The site on this actinomycete acyl dehydratase posed a mixed chemical problem: glycine-rich loops, offering mostly backbone, lay beside strands bearing both charged and hydrophobic side chains. The binder was an antibody Fv. A structure prediction model generated every structure and outcome described here; none was measured.

Target sequence: MVTQDRIDTFAEATDDRQWIHVDHDRARTGPFGTTIAHGYLTLSLAVPLLWEIFEVSDCDQVVNYGLNKVRFPAPVPVDSMLSAVADLVAVEPCTGGYQATIALTFDVAGGSRPVCIAEMLLRFLAG

Starting design: VH: QVQLQQSGPELVKPGVSVKISCKASGYTFKRYEIYWVKQRPGQGLEWIGWIRPGNGFAKYNEKFKGKATLTADTSSSTASMQLSSLTSEDSAVYFCARTNKSGMDYWGQGTSVTVSS VL: DIVLTQSPASLAVSLGQRATISCRASESLDDDHVSLLNWYQQKPGQPPKLLIYRASKLASGIPARFSGSGSRTDFTLTINPVEADDVATYYCQQTRFEPETFGSGTKLEIK

Folding the sequences together gives this model.
């Protein structure tokens, strides 16, 4: 659940205090009808959501190498229940192991459009 | 079990307004958007708009702005659509539906509105 | 507005055979690797029933003889094998662009 407390904490950590994220009264009459999460907060939740989806039992090391493309097609209203689906797109050799390309699709309960679409690069290294 | 129960058929004269209700059960009403859809023979299906019951925020197809007004009452788990200034073009079956990432997964049974002069 | 063109407008198929219904969009319905197109079945006097979402994903409780495929602007609903219970009108729907729009429908009959 993406609570206002979590959004406010992210706003403080990033200095992004735009009213659409933190000002409940102004956001109520705004374009989204409520406060919304930062797009980057939604993306940042990828790691804990991946651990809920993937039981990683590799032998040595998993590195969050990067991202290819990220889109935020729809807002994440406050108090939304966020979920993610991960699909393995590719596995390629790299120095020291393998690199996986993982397609992530984030949704909120009760919403029809994805709130985040991302490609994540994970490296599984021996060492 | 998720259910959406709509109010009964309406036979009305031109120029009046009608209010269609959609009572939800079997799920957390305030967390799911309710979509409204119009169906006329030969016109297919038309999206009217949706409402977020938790805060009352609604969006409308521009074609239906001024015609339709969407409201929701979370205490009774009921979404409503008011159609104003009815004409023969408004004669149709109107559906409410719950939506999520899998589309409109549960639909009401439909409410027939007939505008006769 | 996004126009969804379904073909054919009607078809008749023998029991046990394959039915193929096409939906073509006036613009791409892909947002990256997600295709925002749904399929519905509607029998006379009933509301539409969701069959397929995001082009290819089977809705809960829908038999595996229904399948969806396609991307971008060209999408297909396949029913294989066709059963008597499949007599209905089928609609595609796009949810990428507002206003959300539906196809004109394809009526399936048993010959």
């Amino acid at each position: 659940m993406v609570t206002q407390d979590r959004i406010d904490t992210f706003a403080e950590a990033t200095d992004d205090r735009q009213w659409i994220h933190v000002d409940h009264d102004r956001a109520r009459t705004g374009p989204f009808g409520t406060t919304i999460a930062h797009g980057y907060l939604t993306l940042s939740l990828a790691v804990p959501l991946l651990w809920e989806i993937f039981e990683v039992s590799d032998c040595d090391q998993v590195v969050n190498y990067g991202l290819n493309k990220v889109r935020f097609p729809a807002p994440v209203p406050v108090d939304s229940m966020l979920s993610a689906v991960a699909d393995l797109v590719a596995v390629e050799p790299c120095t020291g192991g393998y690199q996986a390309t993982i397609a992530l699709t984030f949704d909120v309960a009760g919403g029809s459009r994805p709130v985040c679409i991302a490609e994540m690069l994970l490296r599984f290294l021996a060492g | 079990q998720v259910q959406l129960q709509q109010s009964g058929p309406e036979l009305v004269k031109p120029g009046v307004s009608v209010k269609i209700s959609c009572k939800a059960s079997g799920y957390t009403f305030k967390r799911y958007e309710i979509y409204w859809v119009k169906q006329r023979p030969g016109q297919g299906l038309e999206w009217i708009g949706w409402i977020r019951p938790g805060n009352g925020f609604a969006k409308y197809n521009e074609k239906f702005k001024g015609k339709a007004t969407l409201t929701a009452d979370t205490s009774s788990s009921t979404a409503s659509m008011q159609l104003s200034s009815l004409t023969s073009e408004d004669s149709a079956v109107y559906f409410c539906a719950r939506t999520n990432k899998s589309g409109m997964d549960y639909w009401g049974q439909g409410t027939s509105v007939t505008v006769s002069s | 507005d996004i126009v969804l063109t379904q073909s054919p407008a009607s078809l008749a198929v023998s029991l046990g055979q394959r039915a193929t219904i096409s939906c073509r969009a006036s613009e791409s319905l892909d947002d990256d690797h997600v295709s925002l197109l749904n399929w519905y079945q509607q029998k006379p006097g009933q509301p539409p029933k969701l069959l397929i979402y995001r082009a290819s994903k089977l809705a809960s409780g829908i038999p595996a003889r229904f399948s969806g495929s396609g991307s971008r602007t060209d999408f297909t609903l396949t029913i294989n094998p066709v059963e008597a219970d499949d007599v209905a009108t089928y609609y595609c729907q796009q949810t990428r662009f507002e206003p959300e729009t539906f196809g004109s429908g394809t009526k399936l009959e048993i010959k």

Numbering runs sequentially along each chain, and binder residues are labelled heavy or light.

## Step 1

With tyrosine in place of heavy Asn55, tyrosine in place of light Phe97 and asparagine in place of light Glu100, predicted binding stayed about level. The CDR-H2 tyrosine packed against target Gly33, Thr34 and Pro77, but heavy Arg52 traded its hydrogen bond to target Phe32 for one to Ala109. Neither new CDR-L3 residue made steady contact. The starting design was kept.

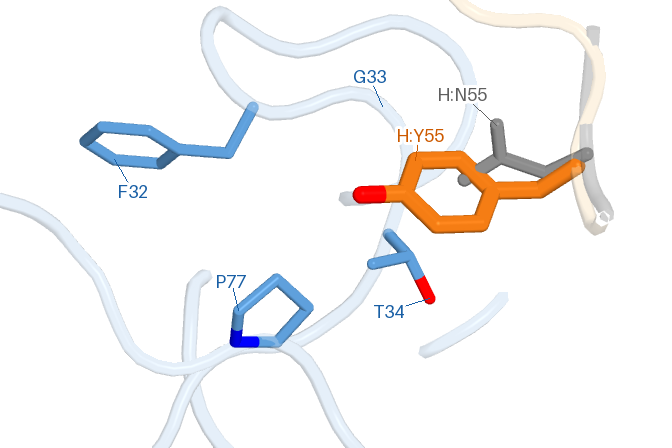
Tyrosine (orange) in place of heavy Asn55 (gray), with target Gly33, Thr34 and Pro77 (blue). Dashes in these pictures mark polar contacts in a single prediction; the text follows the consensus of the predictions, so the two can differ.

## Step 2

The variant with serine in place of heavy Lys101, threonine in place of light Val34 and alanine in place of light Arg54 had far lower estimated affinity than the starting design, and could not be positioned reliably. Light Arg54, in CDR-L2, had formed a salt bridge with target Asp107 and contacted Ser112 and Pro114. Alanine cannot pair charges, a plausible but unisolated cause.

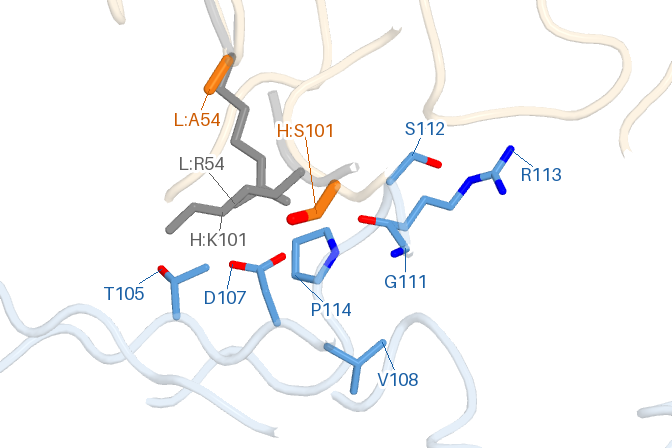
Serine in place of heavy Lys101 and alanine in place of light Arg54, overlaid on the earlier pose near target Asp107 and Ser112.

## Step 3

Computationally, the binder carrying proline in place of heavy Arg52, valine in place of heavy Phe57 and serine in place of heavy Asn100 bound unfavorably compared with the starting design. In CDR-H2, proline lost arginine's hydrogen bond to the target Phe32 backbone, and valine only grazed the Pro31–Gly33 loop that phenylalanine had covered. A new bond from heavy Asn55 to that loop apparently did not compensate.

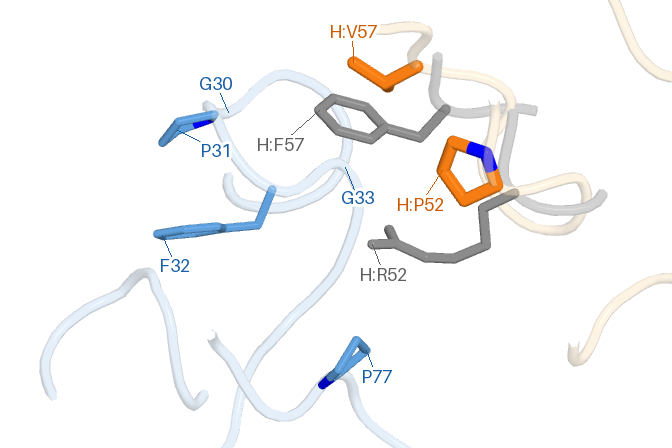
Proline in place of heavy Arg52 and valine in place of heavy Phe57, beside target Pro31, Phe32 and Gly33.

## Step 4

With arginine in place of heavy Tyr32, tyrosine in place of light Arg54 and leucine in place of light Arg96, predicted binding fell sharply, and no dependable pose emerged. The swaps removed the CDR-H1 ring lying against target Gly110 and, again, the positive partner of target Asp107. Either loss could have mattered.

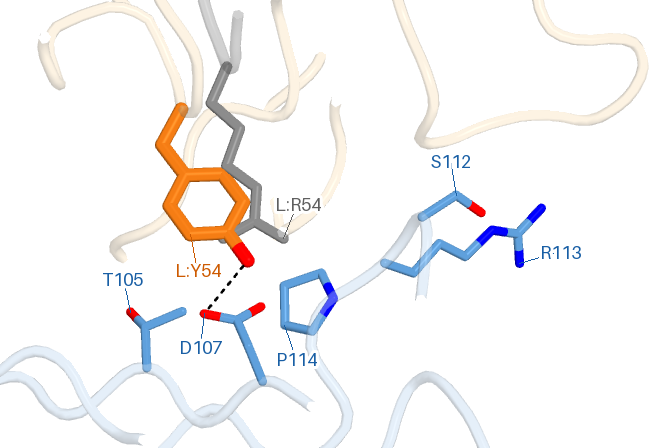
Tyrosine in place of light Arg54, near target Asp107, Ser112 and Pro114.

## Step 5

The variant with phenylalanine in place of light Asp31 and glutamine in place of light Glu100 had an estimated affinity close to that of the starting design, which was retained. The CDR-L1 ring met target Pro73 and Ile117 just as aspartate had, and glutamine remained peripheral. Added hydrophobicity brought no evident gain.

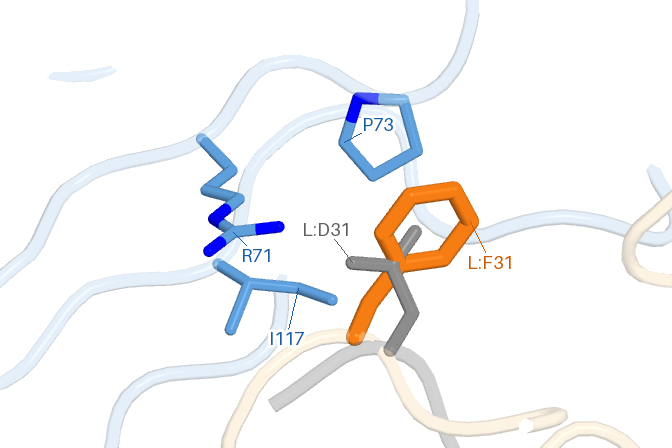
Phenylalanine in place of light Asp31, beside target Pro73 and Ile117.

## Step 6

In the model, the binder carrying asparagine in place of heavy Tyr32, leucine in place of light Asp31 and phenylalanine in place of light Val34 bound less well than the starting design. Both new CDR-L1 side chains reached target Pro114, but light Arg54 lost its hydrogen bond to the target Ser112 backbone. The added bulk may have disturbed that neighboring arginine.

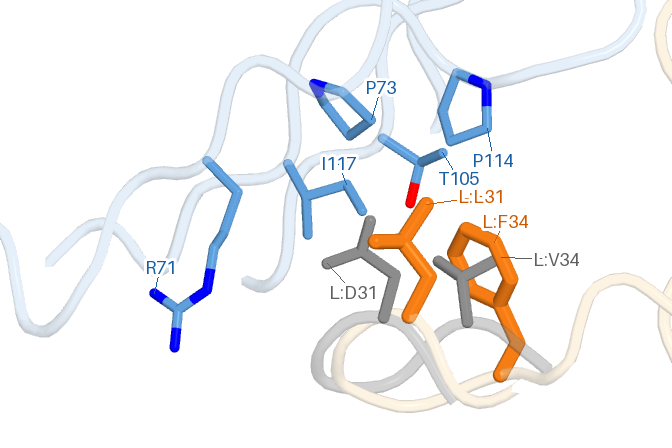
Leucine in place of light Asp31 and phenylalanine in place of light Val34, near target Pro114 and Ile117.

## Step 7

With valine in place of heavy Thr99 and glutamate in place of light Asp32, predicted binding rose. Aspartate had rested only on target Ile117; glutamate, one methylene longer, also reached Lys69 and formed a salt bridge with Arg71. In CDR-H3, valine packed against target Ser112, which threonine had merely brushed. Either swap may have helped, and both were carried forward.

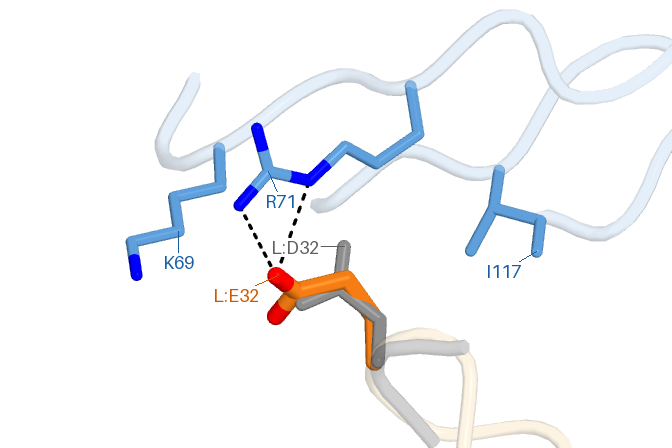
Glutamate in place of light Asp32, with target Lys69, Arg71 and Ile117.

## Step 8

The variant with methionine in place of heavy Asn100, tryptophan in place of light Val34 and glutamine in place of light Glu100 had far lower estimated affinity than the best design so far. Its pose was too uncertain to interpret. Glutamine had been tolerated in step 5, so suspicion fell on methionine beside the target Gly110–Ser112 loop or on tryptophan crowding target Ile117.

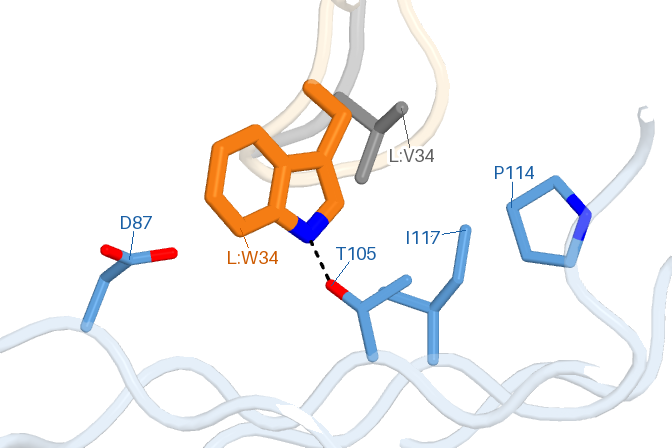
Tryptophan in place of light Val34, near target Thr105, Pro114 and Ile117.

## Step 9

Computationally, the binder carrying glutamate in place of light Asp31, tryptophan in place of light Leu36 and tyrosine in place of light Glu98 bound much more poorly than the best design so far, without a trustworthy pose. Tyrosine could not reproduce the CDR-L3 salt bridge to target Arg113, and tryptophan may have been too large for leucine's seat on Pro114.

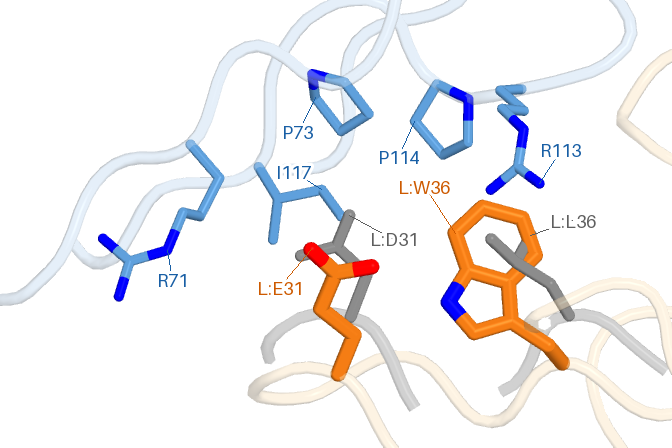
Tryptophan in place of light Leu36 and glutamate in place of light Asp31, near target Pro114 and Ile117.

## Step 10

With aspartate in place of heavy Asn55, proline in place of heavy Lys101 and asparagine in place of light Thr95, predicted binding improved. Proline, lacking an amide hydrogen, lost the backbone bond to target Gly111 but stayed against Asp107. Meanwhile, heavy Asn100 gained a hydrogen bond to the target Gly110 backbone, and heavy Arg52 reached Pro77. Proline may have shaped CDR-H3 favorably, although its effect was not isolated. The other new residues made only glancing contacts, and all three swaps were kept.

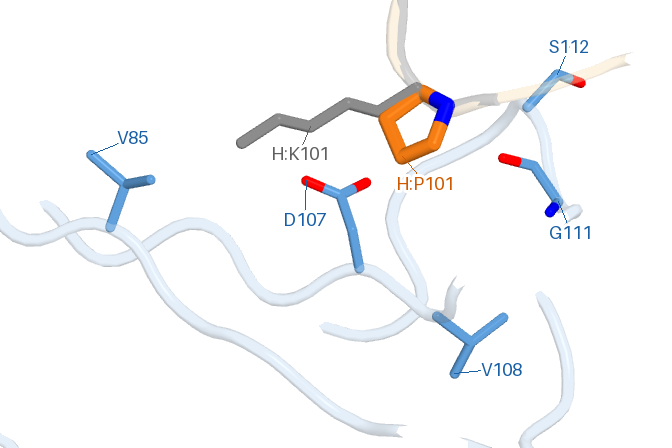
Proline in place of heavy Lys101, beside target Asp107 and Gly111.

## Step 11

The variant with tyrosine in place of heavy Arg52 and arginine in place of both light Asp31 and light Glu32 had far lower estimated affinity than the best design so far. No convincing pose was found. Positive charge replaced the glutamate facing target Lys69 and Arg71, probably causing repulsion, and the arginine that had bonded to target Phe32 was gone.

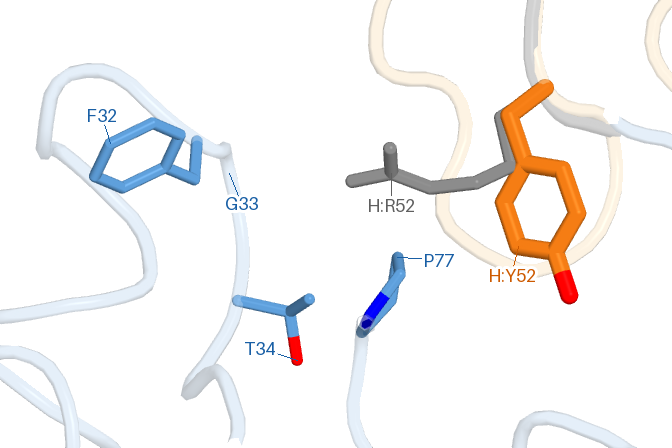
Tyrosine in place of heavy Arg52, overlaid on the earlier pose near target Phe32 and Pro77.

## Step 12

In the model, the binder carrying lysine in place of heavy Arg52, histidine in place of heavy Pro101 and glycine in place of light Asn95 bound far less favorably than the best design so far. Histidine restored the backbone bond to target Gly111, but lysine missed target Phe32, and the salt bridge from light Glu98 to target Arg113 disappeared. Positive charge alone seemed an inadequate substitute for arginine's guanidinium group.

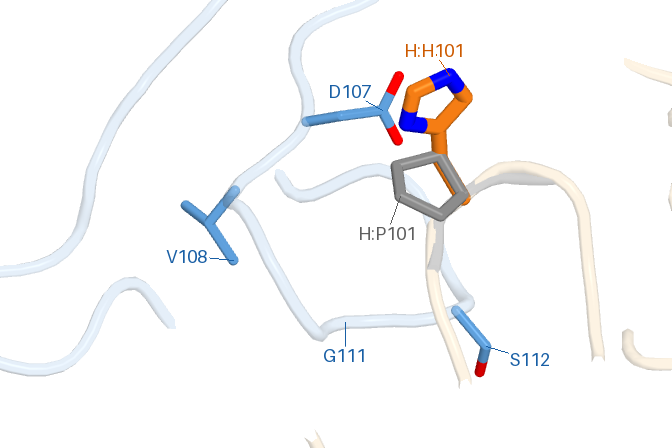
Histidine in place of heavy Pro101, beside target Asp107 and Gly111.

## Step 13

With leucine in place of heavy Glu33, serine in place of heavy Val99 and alanine in place of light Leu29, predicted binding rose. Leucine kept the CDR-H1 backbone bond to target Gly110 and added packing against Gly111. Serine exchanged valine's packing for a hydrogen bond to the Gly111 backbone, while alanine made no steady contact. Heavy Asn100 also bonded to target Gly111, and light Asn95 to Ser112 and Arg113. This richer network plausibly explained the gain, and the three swaps were carried forward.

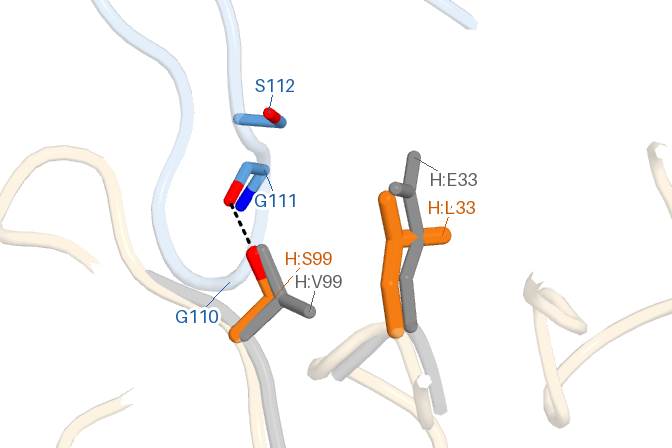
Serine in place of heavy Val99 and leucine in place of heavy Glu33, with target Gly110, Gly111 and Ser112.

## Step 14

The variant with leucine in place of heavy Tyr32, threonine in place of light Asp31 and tyrosine in place of light His33 had lower estimated affinity than the best design so far. The CDR-L1 tyrosine extended to target Ala118 and Glu119 but lacked histidine's hydrogen bond to Thr105. The new leucine contacted target Ala109 rather than Gly110, and heavy Leu33 and Ser99 lost their bonds to that loop. Broader packing apparently did not offset these changes.

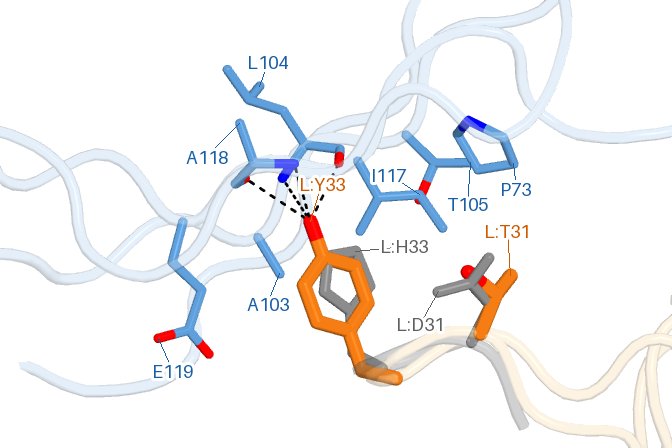
Tyrosine in place of light His33 and threonine in place of light Asp31, near target Thr105, Ile117 and Ala118.

## Step 15

Computationally, the binder carrying leucine in place of heavy Arg52, histidine in place of heavy Pro101 and aspartate in place of light His33 bound far less well than the best design so far. Leucine disengaged from target Phe32 and Pro77, and aspartate from the Ala103–Thr105 strand and Ile117. These losses seemed to outweigh a new salt bridge between light Glu32 and target Lys69.

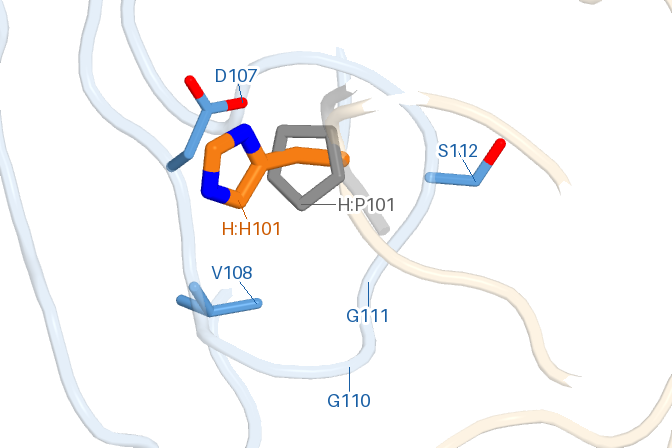
Histidine in place of heavy Pro101, near target Asp107, Gly110 and Gly111.

## Step 16

With phenylalanine in place of heavy Arg52, glycine in place of heavy Asn100 and histidine in place of heavy Pro101, predicted binding fell steeply. Phenylalanine found no steady partner, and glycine lost asparagine's bonds to target Gly110 and Gly111. Histidine again bonded to Gly111, but it always accompanied the loss of heavy Arg52, so its own effect remained unknown.

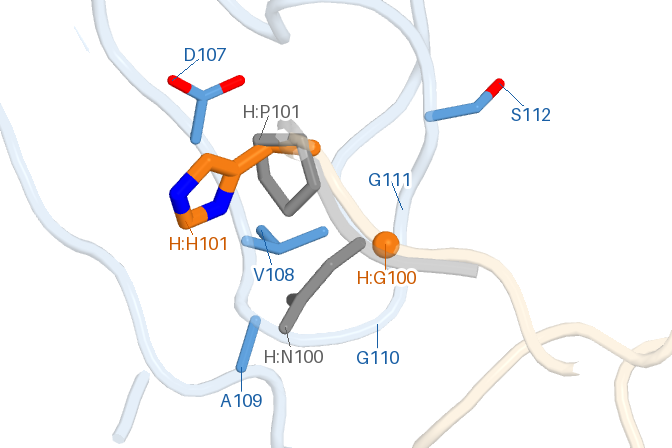
Histidine in place of heavy Pro101 and glycine in place of heavy Asn100, along target Asp107–Ser112.

## Step 17

The variant with lysine in place of heavy Arg31, glutamine in place of heavy Phe57 and asparagine in place of light Asp31 had lower estimated affinity than the best design so far. Lysine lost arginine's hydrogen bond to the target Asp79 backbone and its packing against Met81. Glutamine bonded to the target Pro31 backbone but covered less of that loop than the ring had. Either loss could have contributed, whereas asparagine kept the contact with target Ile117.

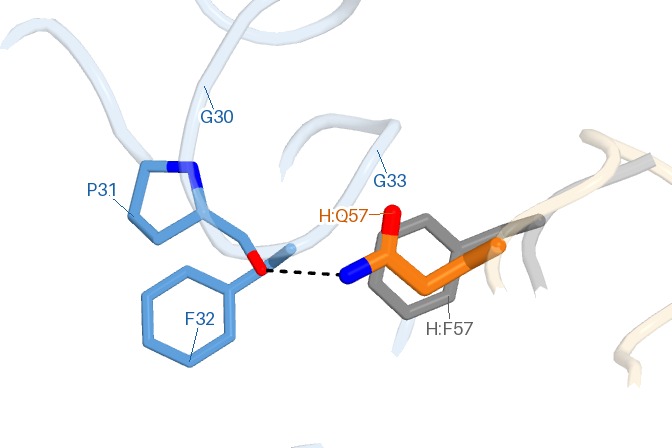
Glutamine in place of heavy Phe57, beside target Pro31, Phe32 and Gly33.

## The resulting design

The step 13 design, combining the swaps kept in steps 7, 10 and 13, was the best overall. It was predicted to bind far better than the starting design, with moderate confidence in the modelled interface.

Final design: VH: QVQLQQSGPELVKPGVSVKISCKASGYTFKRYLIYWVKQRPGQGLEWIGWIRPGDGFAKYNEKFKGKATLTADTSSSTASMQLSSLTSEDSAVYFCARSNPSGMDYWGQGTSVTVSS VL: DIVLTQSPASLAVSLGQRATISCRASESADDEHVSLLNWYQQKPGQPPKLLIYRASKLASGIPARFSGSGSRTDFTLTINPVEADDVATYYCQQNRFEPETFGSGTKLEIK

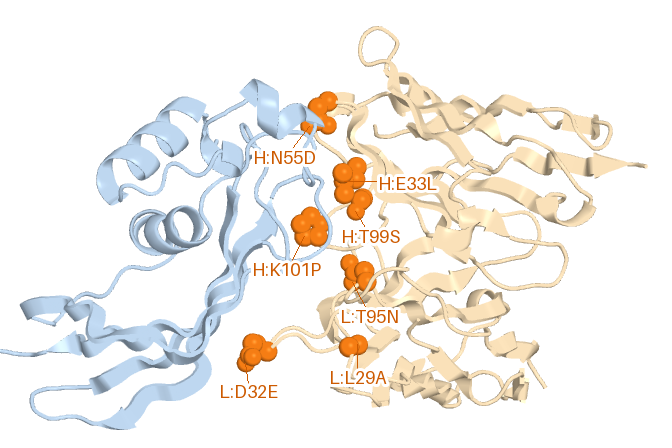
The final complex, with the target pale blue, the binder pale orange and side chains differing from the start as orange spheres.

## What the target asked of a binder

Because swaps came in groups, preferences at single positions remained inferences. The predictions favored close hydrogen bonding to the target Gly110–Arg113 loop, supplied by heavy Tyr35, Ser99 and Asn100, the heavy Leu33 backbone and light Asn95, with heavy Tyr32 and Pro101 packed alongside. They also favored complementary charges: light Arg54 for target Asp107, light Glu32 for Arg71 and light Glu98 for Arg113.

Elsewhere, the preferred side chains were arginines at heavy 31 and 52 to bond to target backbone, an aromatic ring at heavy 57 over target Pro31–Gly33, histidine at light 33 against target Thr105, and modest aliphatic groups at light 34 and 36 over target Ile117 and Pro114. The predictions argued against replacing those arginines, even with lysine, against breaking the charge pairs, and against large rings at light 34 or 36.